The target is a Bacillota protein containing a transcriptional coactivator p15 (PC4) C-terminal domain, modelled with this sequence: MKNIDIKITEELAVLSVSGSGYTKEINLVSWNGAEPKYDIRSWSPGREKCGKGITLTQAEVKNLFLALQKVLSE

The starting binder is a nanobody of 119 residues: QVQLVESGGGVVQPGRSLRLSCAASGFTIIFAVLGWYRQAPGKQRELVAYIIVNIGYTRYADSVKGRFTISRDNSKNTMYLQMNSLKPEDTAVYYCARIRYPYGSYDYWGQGTQVTVSS

In silico complex, binder last:
């Protein structure tokens, strides 16, 4: 099994912080040296562990943005 | 270009208050993590407080809890540090910074503003 190399190439936003110090974040992340993609996931304090999350292409982020505008505007 | 400019330092008597400002330009502070650091003569620079601006999450060093309050005004692109009940041990140069993860790393900071607490 290959080791997974995770690199946050650009920090975009912190969405929340839990009582234990875990964050939910959106960043640009390169997995195993690949071109960076949008990534929404939780992180442990100090980013020692990455939690569960999802990787999104630019097109998916654009569609998410449009959907959220509709949902939040009532 | 990214710039952080501190202001509001000065010389005050113990027990008095000061309010520091950190004006940011070249980026919007809304999604940033910003902090205040201080460095006393002969000491290492230490984190005083930080804020995750968009969610309003704040943390403080134990030595300043209850006396200092970090805040921001997104419309002015400015962070503040309200320093109450000042003590001589608060004497230091105070810096604002944009903090990277993990906390304690930063990629931009200002030139600093001197705070001196003495009678």
């Amino acid at each position: 099994m290959k080791n997974i190399d995770i690199k946050i190439t650009e920090e975009l936003a912190v969405l929340s912080v839990s009582g234990s110090g875990y964050t939910k974040e959106i960043n640009l992340v390169s997995w195993n040296g690949a071109e960076p993609k949008y990534d929404i996931r939780s992180w442990s304090p100090g980013r020692e562990k990455c939690g569960k999350g999802i990787t999104l292409t630019q097109a998916e982020v654009k569609n998410l943005f449009l959907a959220l505008q509709k949902v939040l505007s009532e | 270009q990214v710039q952080l400019v501190e202001s509001g330092g000065g010389v005050v008597q113990p027990g008095r208050s000061l309010r520091l400002s950190c004006a940011a330009s070249g980026f919007t502070i809304i999604f940033a993590v910003l902090g205040w650091y201080r460095q006393a003569p002969g000491k290492q620079r230490e984190l005083v407080a930080y804020i995750i601006v968009n969610i309003g999450y704040t943390r403080y060093a134990d030595s300043v809890k209850g006396r200092f309050t970090i805040s921001r005004d997104n419309s002015k692109n400015t962070m503040y540090l309200q320093m109450n009940s000042l003590k001589p041990e608060d004497t230091a140069v105070y810096y604002c910074a944009r903090i990277r993860y993990p906390y304690g790393s930063y990629d931009y900071w200002g030139q600093g503003t001197q705070v001196t607490v003495s009678s």

Residues are numbered sequentially along each chain, without an antibody numbering scheme. Every structure here is predicted, and every effect on binding is computed from those structures rather than measured.

The site centres on a target strand running from Glu11 to Val17. From the binder's first recognition loop, CDR1, Phe31 rests on target Ala13. In CDR2, Ile52, Ile55 and Tyr57 lie against target Val14, Ser16 and Val17 respectively, while Asn54 hydrogen-bonds to the Val14 backbone. In CDR3, Tyr101 meets target Glu11 and the loop residue Arg47. Each round changes the binder and compares the result with the current lead, the best design so far.

The first round makes Y57A in CDR2, where tyrosine rests on target Val17. Placed in the starting design, this change shifts predicted binding very unfavorably. The variant has no reliable placement on the target. Alanine lacks the entire ring, so the likely cost is the loss of a broad surface covering the hydrophobic valine. Tyr57 stays.

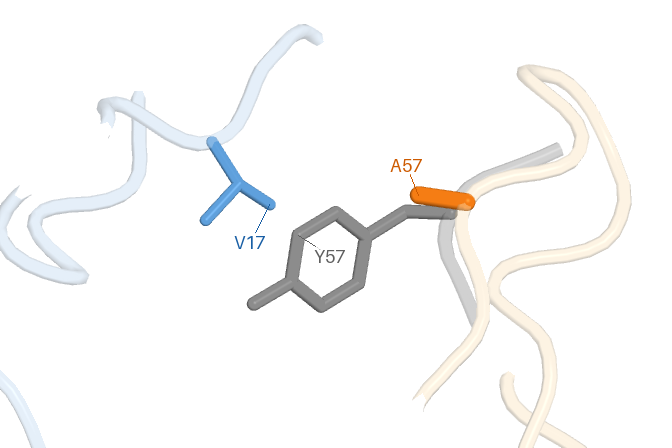
Y57A is laid onto the earlier pose, with the old side chain in gray, the new one in orange and target Val17 in blue. Here and below, any dashes link polar atoms that lie close in one sampled model; the discussion ignores those that don't recur across predictions.

Next, F31I replaces the CDR1 ring over target Ala13 with a branched aliphatic side chain. Predicted affinity after this change is reduced, and the binder's position becomes uncertain. Both residues are hydrophobic, which suggests that shape matters: a flat ring may cover the small alanine better than isoleucine can.

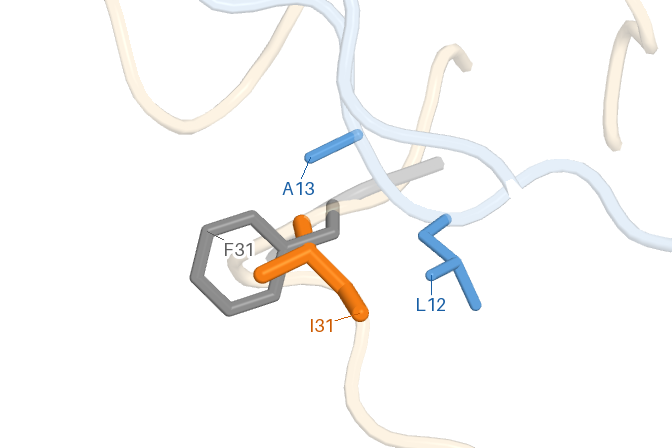
F31I is shown beside target Leu12 and Ala13.

F31R puts a long, positively charged side chain at the same contact with target Ala13. Given this change, the binder is expected to bind worse. No dependable complex emerges, but alanine offers no partner for a charge, so arginine is plausibly a poor match.

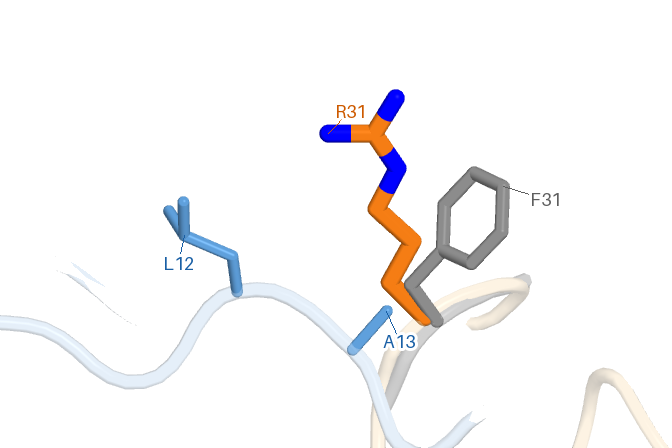
F31R is laid onto the earlier pose near target Leu12 and Ala13.

F31Y keeps the ring that meets target Ala13 and adds a hydroxyl. Judged against the current lead, this variant's modelled hold is much looser. Its placement is too uncertain to read contacts from. The hydroxyl may crowd the site or be buried without a hydrogen-bond partner; either way, an aromatic ring alone seems insufficient.

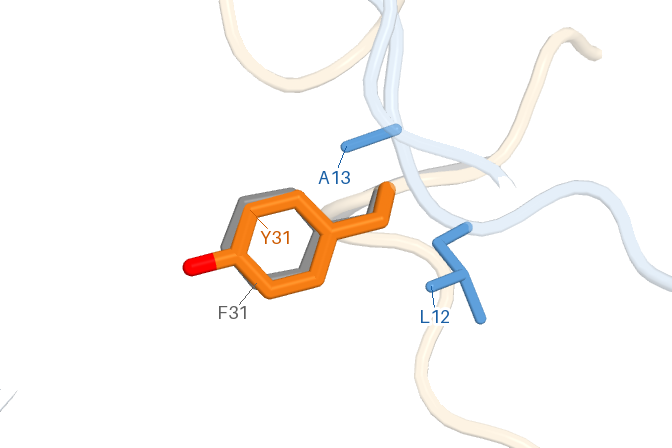
F31Y is overlaid on the earlier pose beside target Leu12 and Ala13.

The next round combines F31Q, I55W and R100Y, one in each recognition loop. Phe31 and Ile55 sit against target Ala13 and Ser16, while Arg100 only grazes target Glu11. Together these changes yield a far looser binder in the prediction, with no well-defined docking position. A polar residue at 31 or a bulky one at 55 could be responsible, but the three effects cannot be separated.

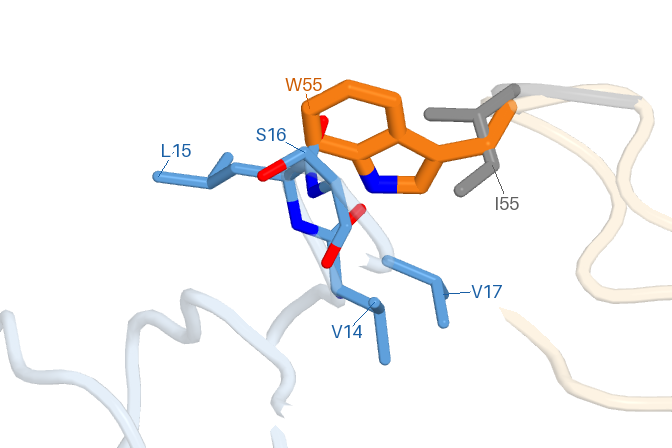
I55W is laid onto the earlier pose along target Val14, Leu15, Ser16 and Val17.

R100G, Y101F and P102D alter consecutive CDR3 residues. Tyr101 lies against target Glu11 and Arg47 and bonds to Glu11 through its backbone; Arg100 and Pro102 brush target Glu11 and Gly46 respectively. The variant's computed affinity comes out far behind the current lead, and its contacts cannot be assigned reliably. Glycine may loosen the loop, and trading a positive charge for a negative one may be unwelcome near target Glu11. The starting design remains the lead.

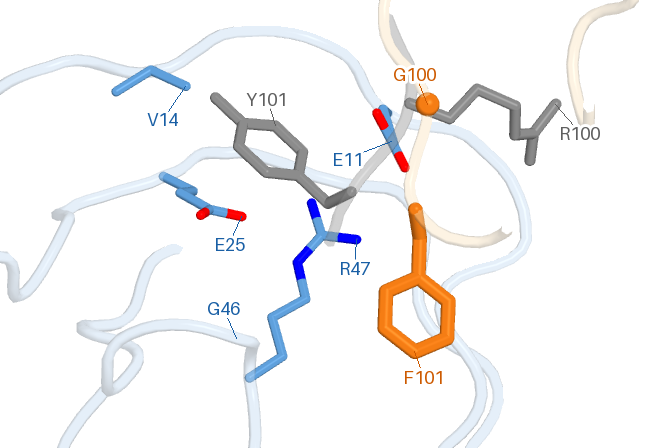
Y101F and R100G are laid onto the earlier pose near target Glu11, Val14, Glu25, Gly46 and Arg47.

Y101F now comes with P102N and D107I. Tyr101 meets target Glu11 and Arg47, Pro102 grazes target Gly46, and Asp107, also in CDR3, has no consistent contact. In the current lead, these changes shift predicted binding very favorably.

Phe101 keeps the backbone hydrogen bond to target Glu11 and nestles against Glu11, Leu12, Ala13, Val14 and Glu25. Asn102 rests on target Gly46 and Arg47, and Ile107 lightly touches Glu11. Losing the hydroxyl probably lets the ring settle onto the strand's nonpolar surface, although no single change can take the credit. All three are carried forward.

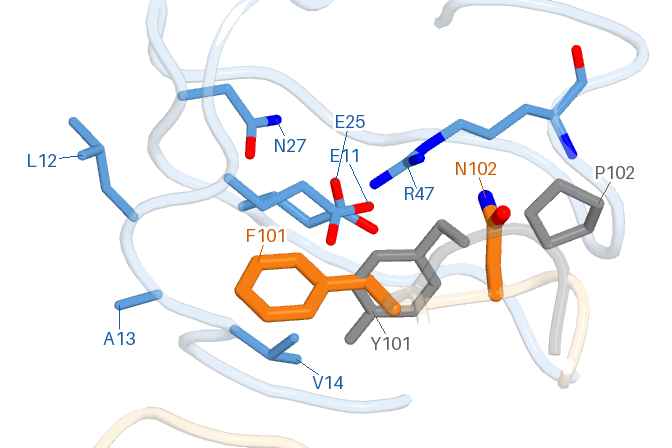
Y101F and P102N are shown with target Glu11 through Val14, Glu25, Asn27 and Arg47.

I107E puts a negative charge where isoleucine skims target Glu11. Computed affinity after this change is reduced. Glu107 makes no lasting contact, although binder Arg100 gains a salt bridge to Glu11. Repulsion between the two glutamates may outweigh that gain, which would also fit the earlier result when Asp107 is replaced. A new salt bridge does not guarantee a better design, and Ile107 stays.

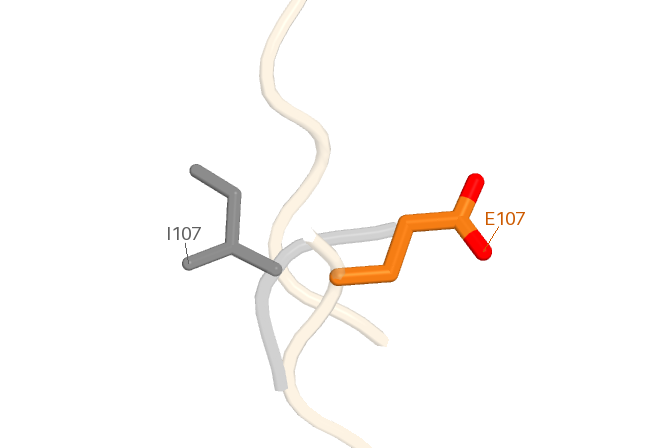
I107E is shown with the old binder laid onto the new pose and no target residue close enough to draw.

F31I is tried again, now alongside the revised CDR3, with Phe31 still resting on target Ala13. Given this change, the binder is predicted to bind much worse. Ile31 only brushes target Leu12 and Ala13, supporting the idea that it lacks the ring's reach and flat face.

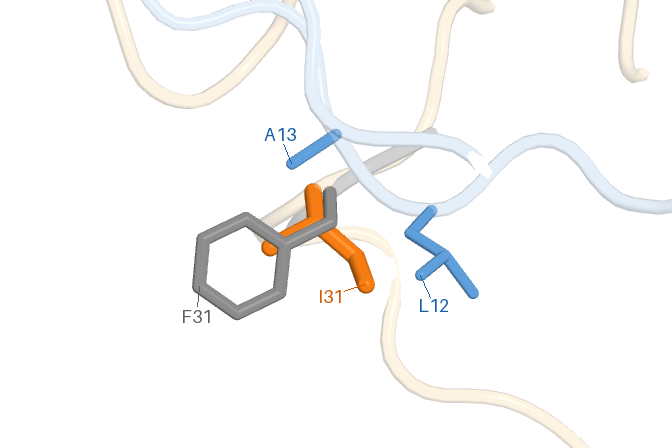
F31I appears next to target Leu12 and Ala13.

F101L replaces the CDR3 ring that spans target Glu11 through Val14 and reaches Glu25. Against the current lead, the variant's predicted hold is far looser. Leu101 makes only glancing contact with Glu11 and Val14, the backbone hydrogen bond disappears, and the binder shifts position. The ring appears to seat the loop in a way the smaller leucine cannot.

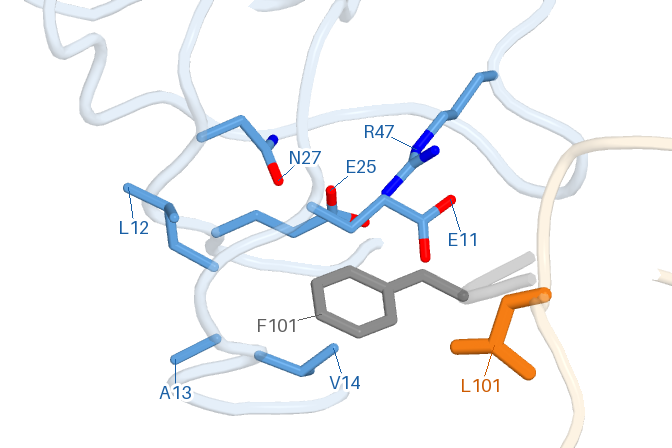
F101L is shown among target Glu11 through Val14, Glu25, Asn27 and Arg47.

N102Q lengthens the side chain resting on target Gly46 and Arg47 by one methylene. Applied to this binder, it yields a much looser modelled interaction, and no trustworthy placement is found. Because the amide is retained, the likely problem is fit: glutamine may be too long or flexible for the space beside the target loop.

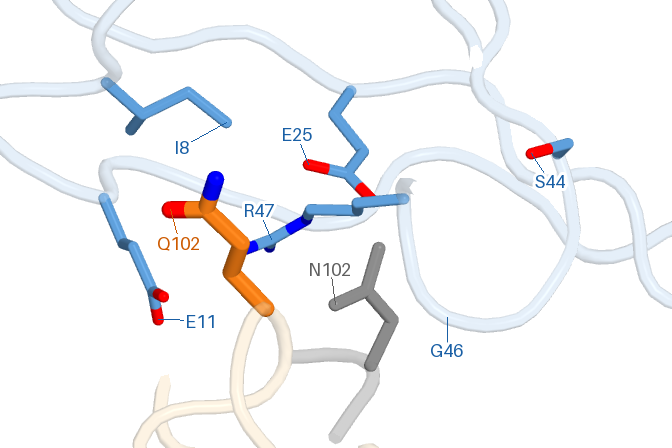
N102Q is shown with target Ile8, Glu11, Glu25, Ser44, Gly46 and Arg47.

Y106P changes a CDR3 residue with no steady contact with the target. This variant's predicted affinity comes out ahead of the current lead.

Pro106 makes no steady contact either, but other residues in its loop gain some. Asn102 now lies against target Thr23 and hydrogen-bonds to the Arg47 backbone, while Tyr103 hydrogen-bonds to the backbone of target Gly21. Proline restricts backbone rotation, so it may hold CDR3 in a shape that presents these residues well. Y106P joins the lead.

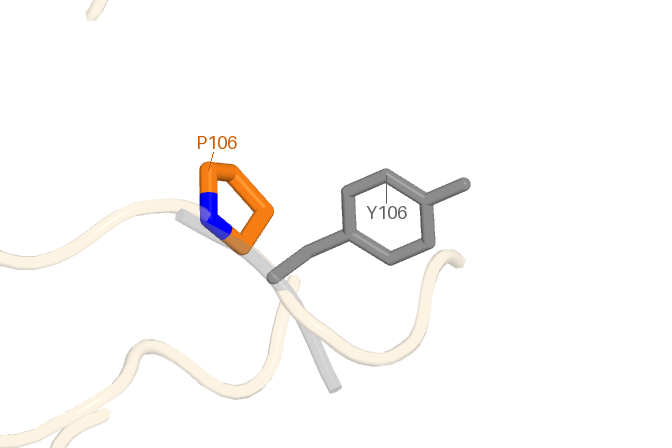
Y106P is shown with no target residue near enough to draw.

N102D swaps an amide for a similarly sized carboxylate. In the current lead, Asn102 hydrogen-bonds to target Thr23 and the backbones of Ser44, Gly46 and Arg47, and also touches Pro45. Predicted affinity after the change is reduced. Asp102 lies against Gly46 and Arg47 without those bonds, and binder Tyr103 loses its contacts with target Gly21 and Pro45. Aspartate cannot donate side-chain hydrogen bonds to backbone carbonyls, which probably unsettles this part of the loop.

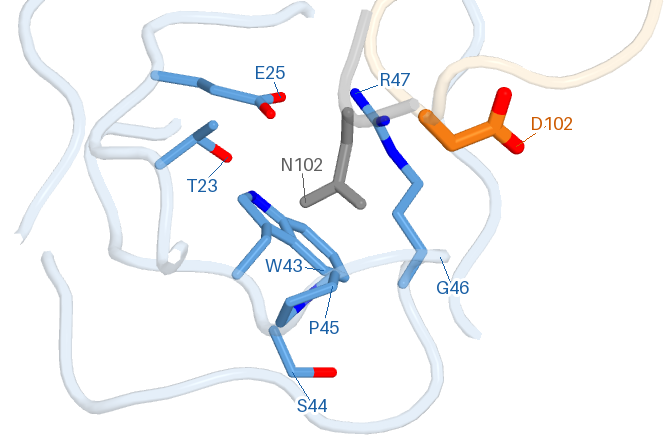
N102D is shown beside target Thr23, Glu25 and Trp43 through Arg47.

L34M exchanges one hydrophobic CDR1 residue for another at a position with no regular target contact. Given this change, the binder is expected to bind about the same. Met34 also stays out of the interface, which probably explains the tolerance. The lead keeps Leu34.

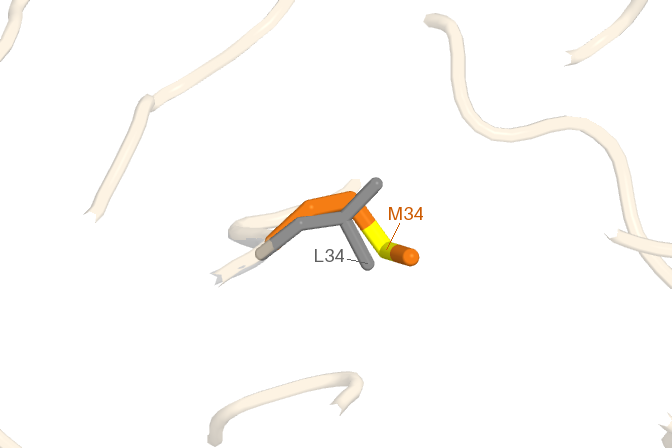
L34M is shown with no target residue within drawing distance.

F31I is now tested in the lead containing Pro106, where Phe31 again covers target Ala13. Judged against that lead, the variant's computed hold is much looser. Ile31 merely grazes target Leu12. Elsewhere, binder Phe101 gains a backbone hydrogen bond to target Arg47, and Asn102 bonds to the backbone of target Trp43. These additions apparently cannot make up for the missing ring.

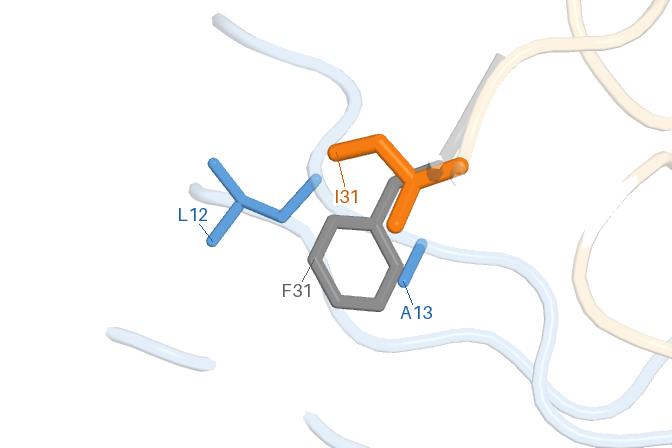
F31I is drawn with target Leu12 and Ala13.

F31M, N102D and Y103L are made together. Phe31 covers target Ala13, Asn102 bonds to target Thr23 and the nearby loop, and Tyr103 meets target Gly21 and Pro45. The combination is predicted to yield a far looser binder. Met31 only skims Leu12 and Ala13, Asp102 touches Gly46 and Arg47 without hydrogen bonds, and Leu103 has no stable contact. The penalty exceeds that of N102D alone, suggesting that losing one or both rings adds to the cost.

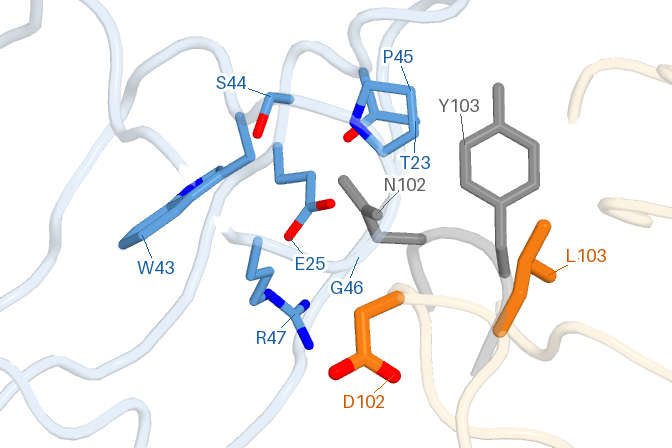
N102D and Y103L are shown with target Thr23, Glu25 and Trp43 through Arg47.

Another round combines L34M, R100G and Y103T. Leu34 has no regular target contact, Arg100 brushes target Glu11, and Tyr103 engages target Gly21 and Pro45. The variant's modelled affinity comes out far behind the current lead.

Gly100 and Thr103 both just touch Glu11. Binder Asn102 loses target Thr23 and its bond to Ser44, instead meeting Ile8 and bonding through its backbone to Glu11, while Phe101 gains a backbone bond to target Arg47. The loop seems to have rearranged. Since L34M alone makes little difference, the CDR3 changes are the likelier cause, though their shares are unknown.

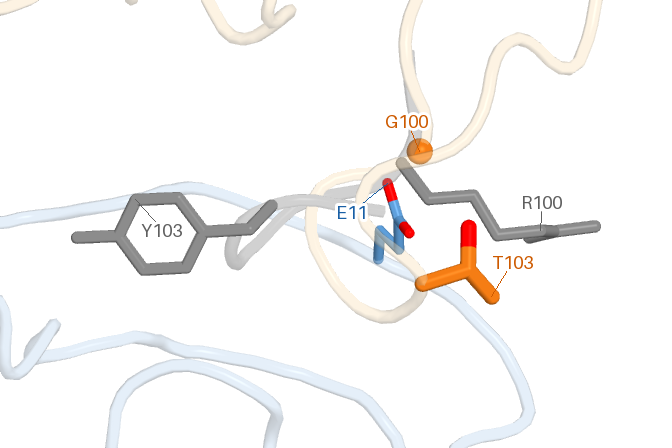
Y103T and R100G are shown near target Glu11, with the old binder laid onto the new pose.

F101H, N102H and Y103F change the CDR3 residues that respectively cover the target strand, bond to target Thr23 and the nearby loop, and reach target Gly21 and Pro45. Placed in the current lead, they shift predicted binding unfavorably.

His101 keeps its backbone bond to Glu11 but loses target Leu12 and Glu25. His102 finds target Ile8, Glu25, Trp43 and Arg47, with hydrogen bonds to Glu25 and the Gly46 backbone. Phe103 rests on Arg47 and has no bond to Gly21. The new contacts at 102 may partly offset the losses on either side, but the lead stays as it is.

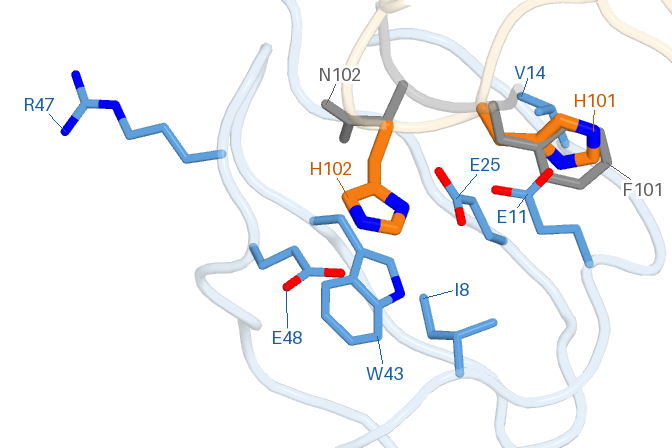
N102H and F101H are shown among target Ile8, Glu11, Val14, Glu25, Trp43, Arg47 and Glu48.

The best design overall carries Y101F, P102N, Y106P and D107I. It has a confidently modelled interface and is predicted to bind far better than the start.

Its sequence is: QVQLVESGGGVVQPGRSLRLSCAASGFTIIFAVLGWYRQAPGKQRELVAYIIVNIGYTRYADSVKGRFTISRDNSKNTMYLQMNSLKPEDTAVYYCARIRFNYGSPIYWGQGTQVTVSS

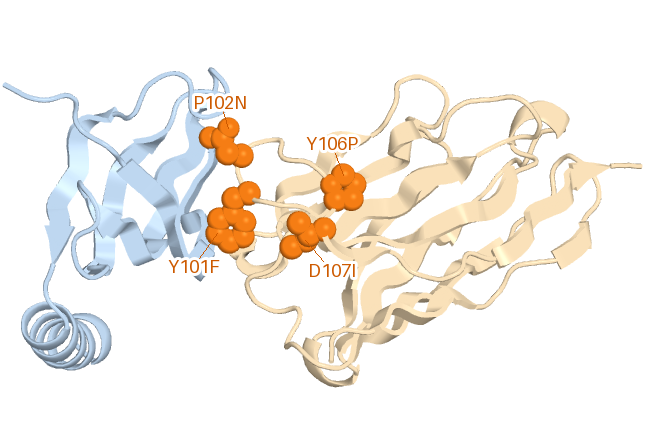
The whole final complex shows the target in pale blue, the binder in pale orange and the side chains that differ from the start as orange spheres.

The predictions favor a binder that covers the target strand from Glu11 to Val17 with well-fitted rings. That means phenylalanine at binder position 31 over target Ala13, tyrosine at 57 over Val17, and phenylalanine at 101 along Glu11 through Val14. Binder Ile52, Asn54 and Ile55 keep their contacts along the same strand, though none is tested alone.

Beside the strand, they favor precise polar contacts: the short, neutral amide of Asn102 for target Thr23 and the loop from Ser44 to Arg47, and Tyr103 for target Gly21 and Pro45, although 103 is changed only in combinations. Proline at 106 appears to support this arrangement indirectly, and isoleucine is preferred to glutamate at 107, near target Glu11.

They disfavor replacing the rings at 31, 57 or 101 with smaller aliphatic side chains, adding a hydroxyl or positive charge at 31, and making 102 longer or acidic. On this target, even a chemically conservative change at these positions can carry a large predicted cost.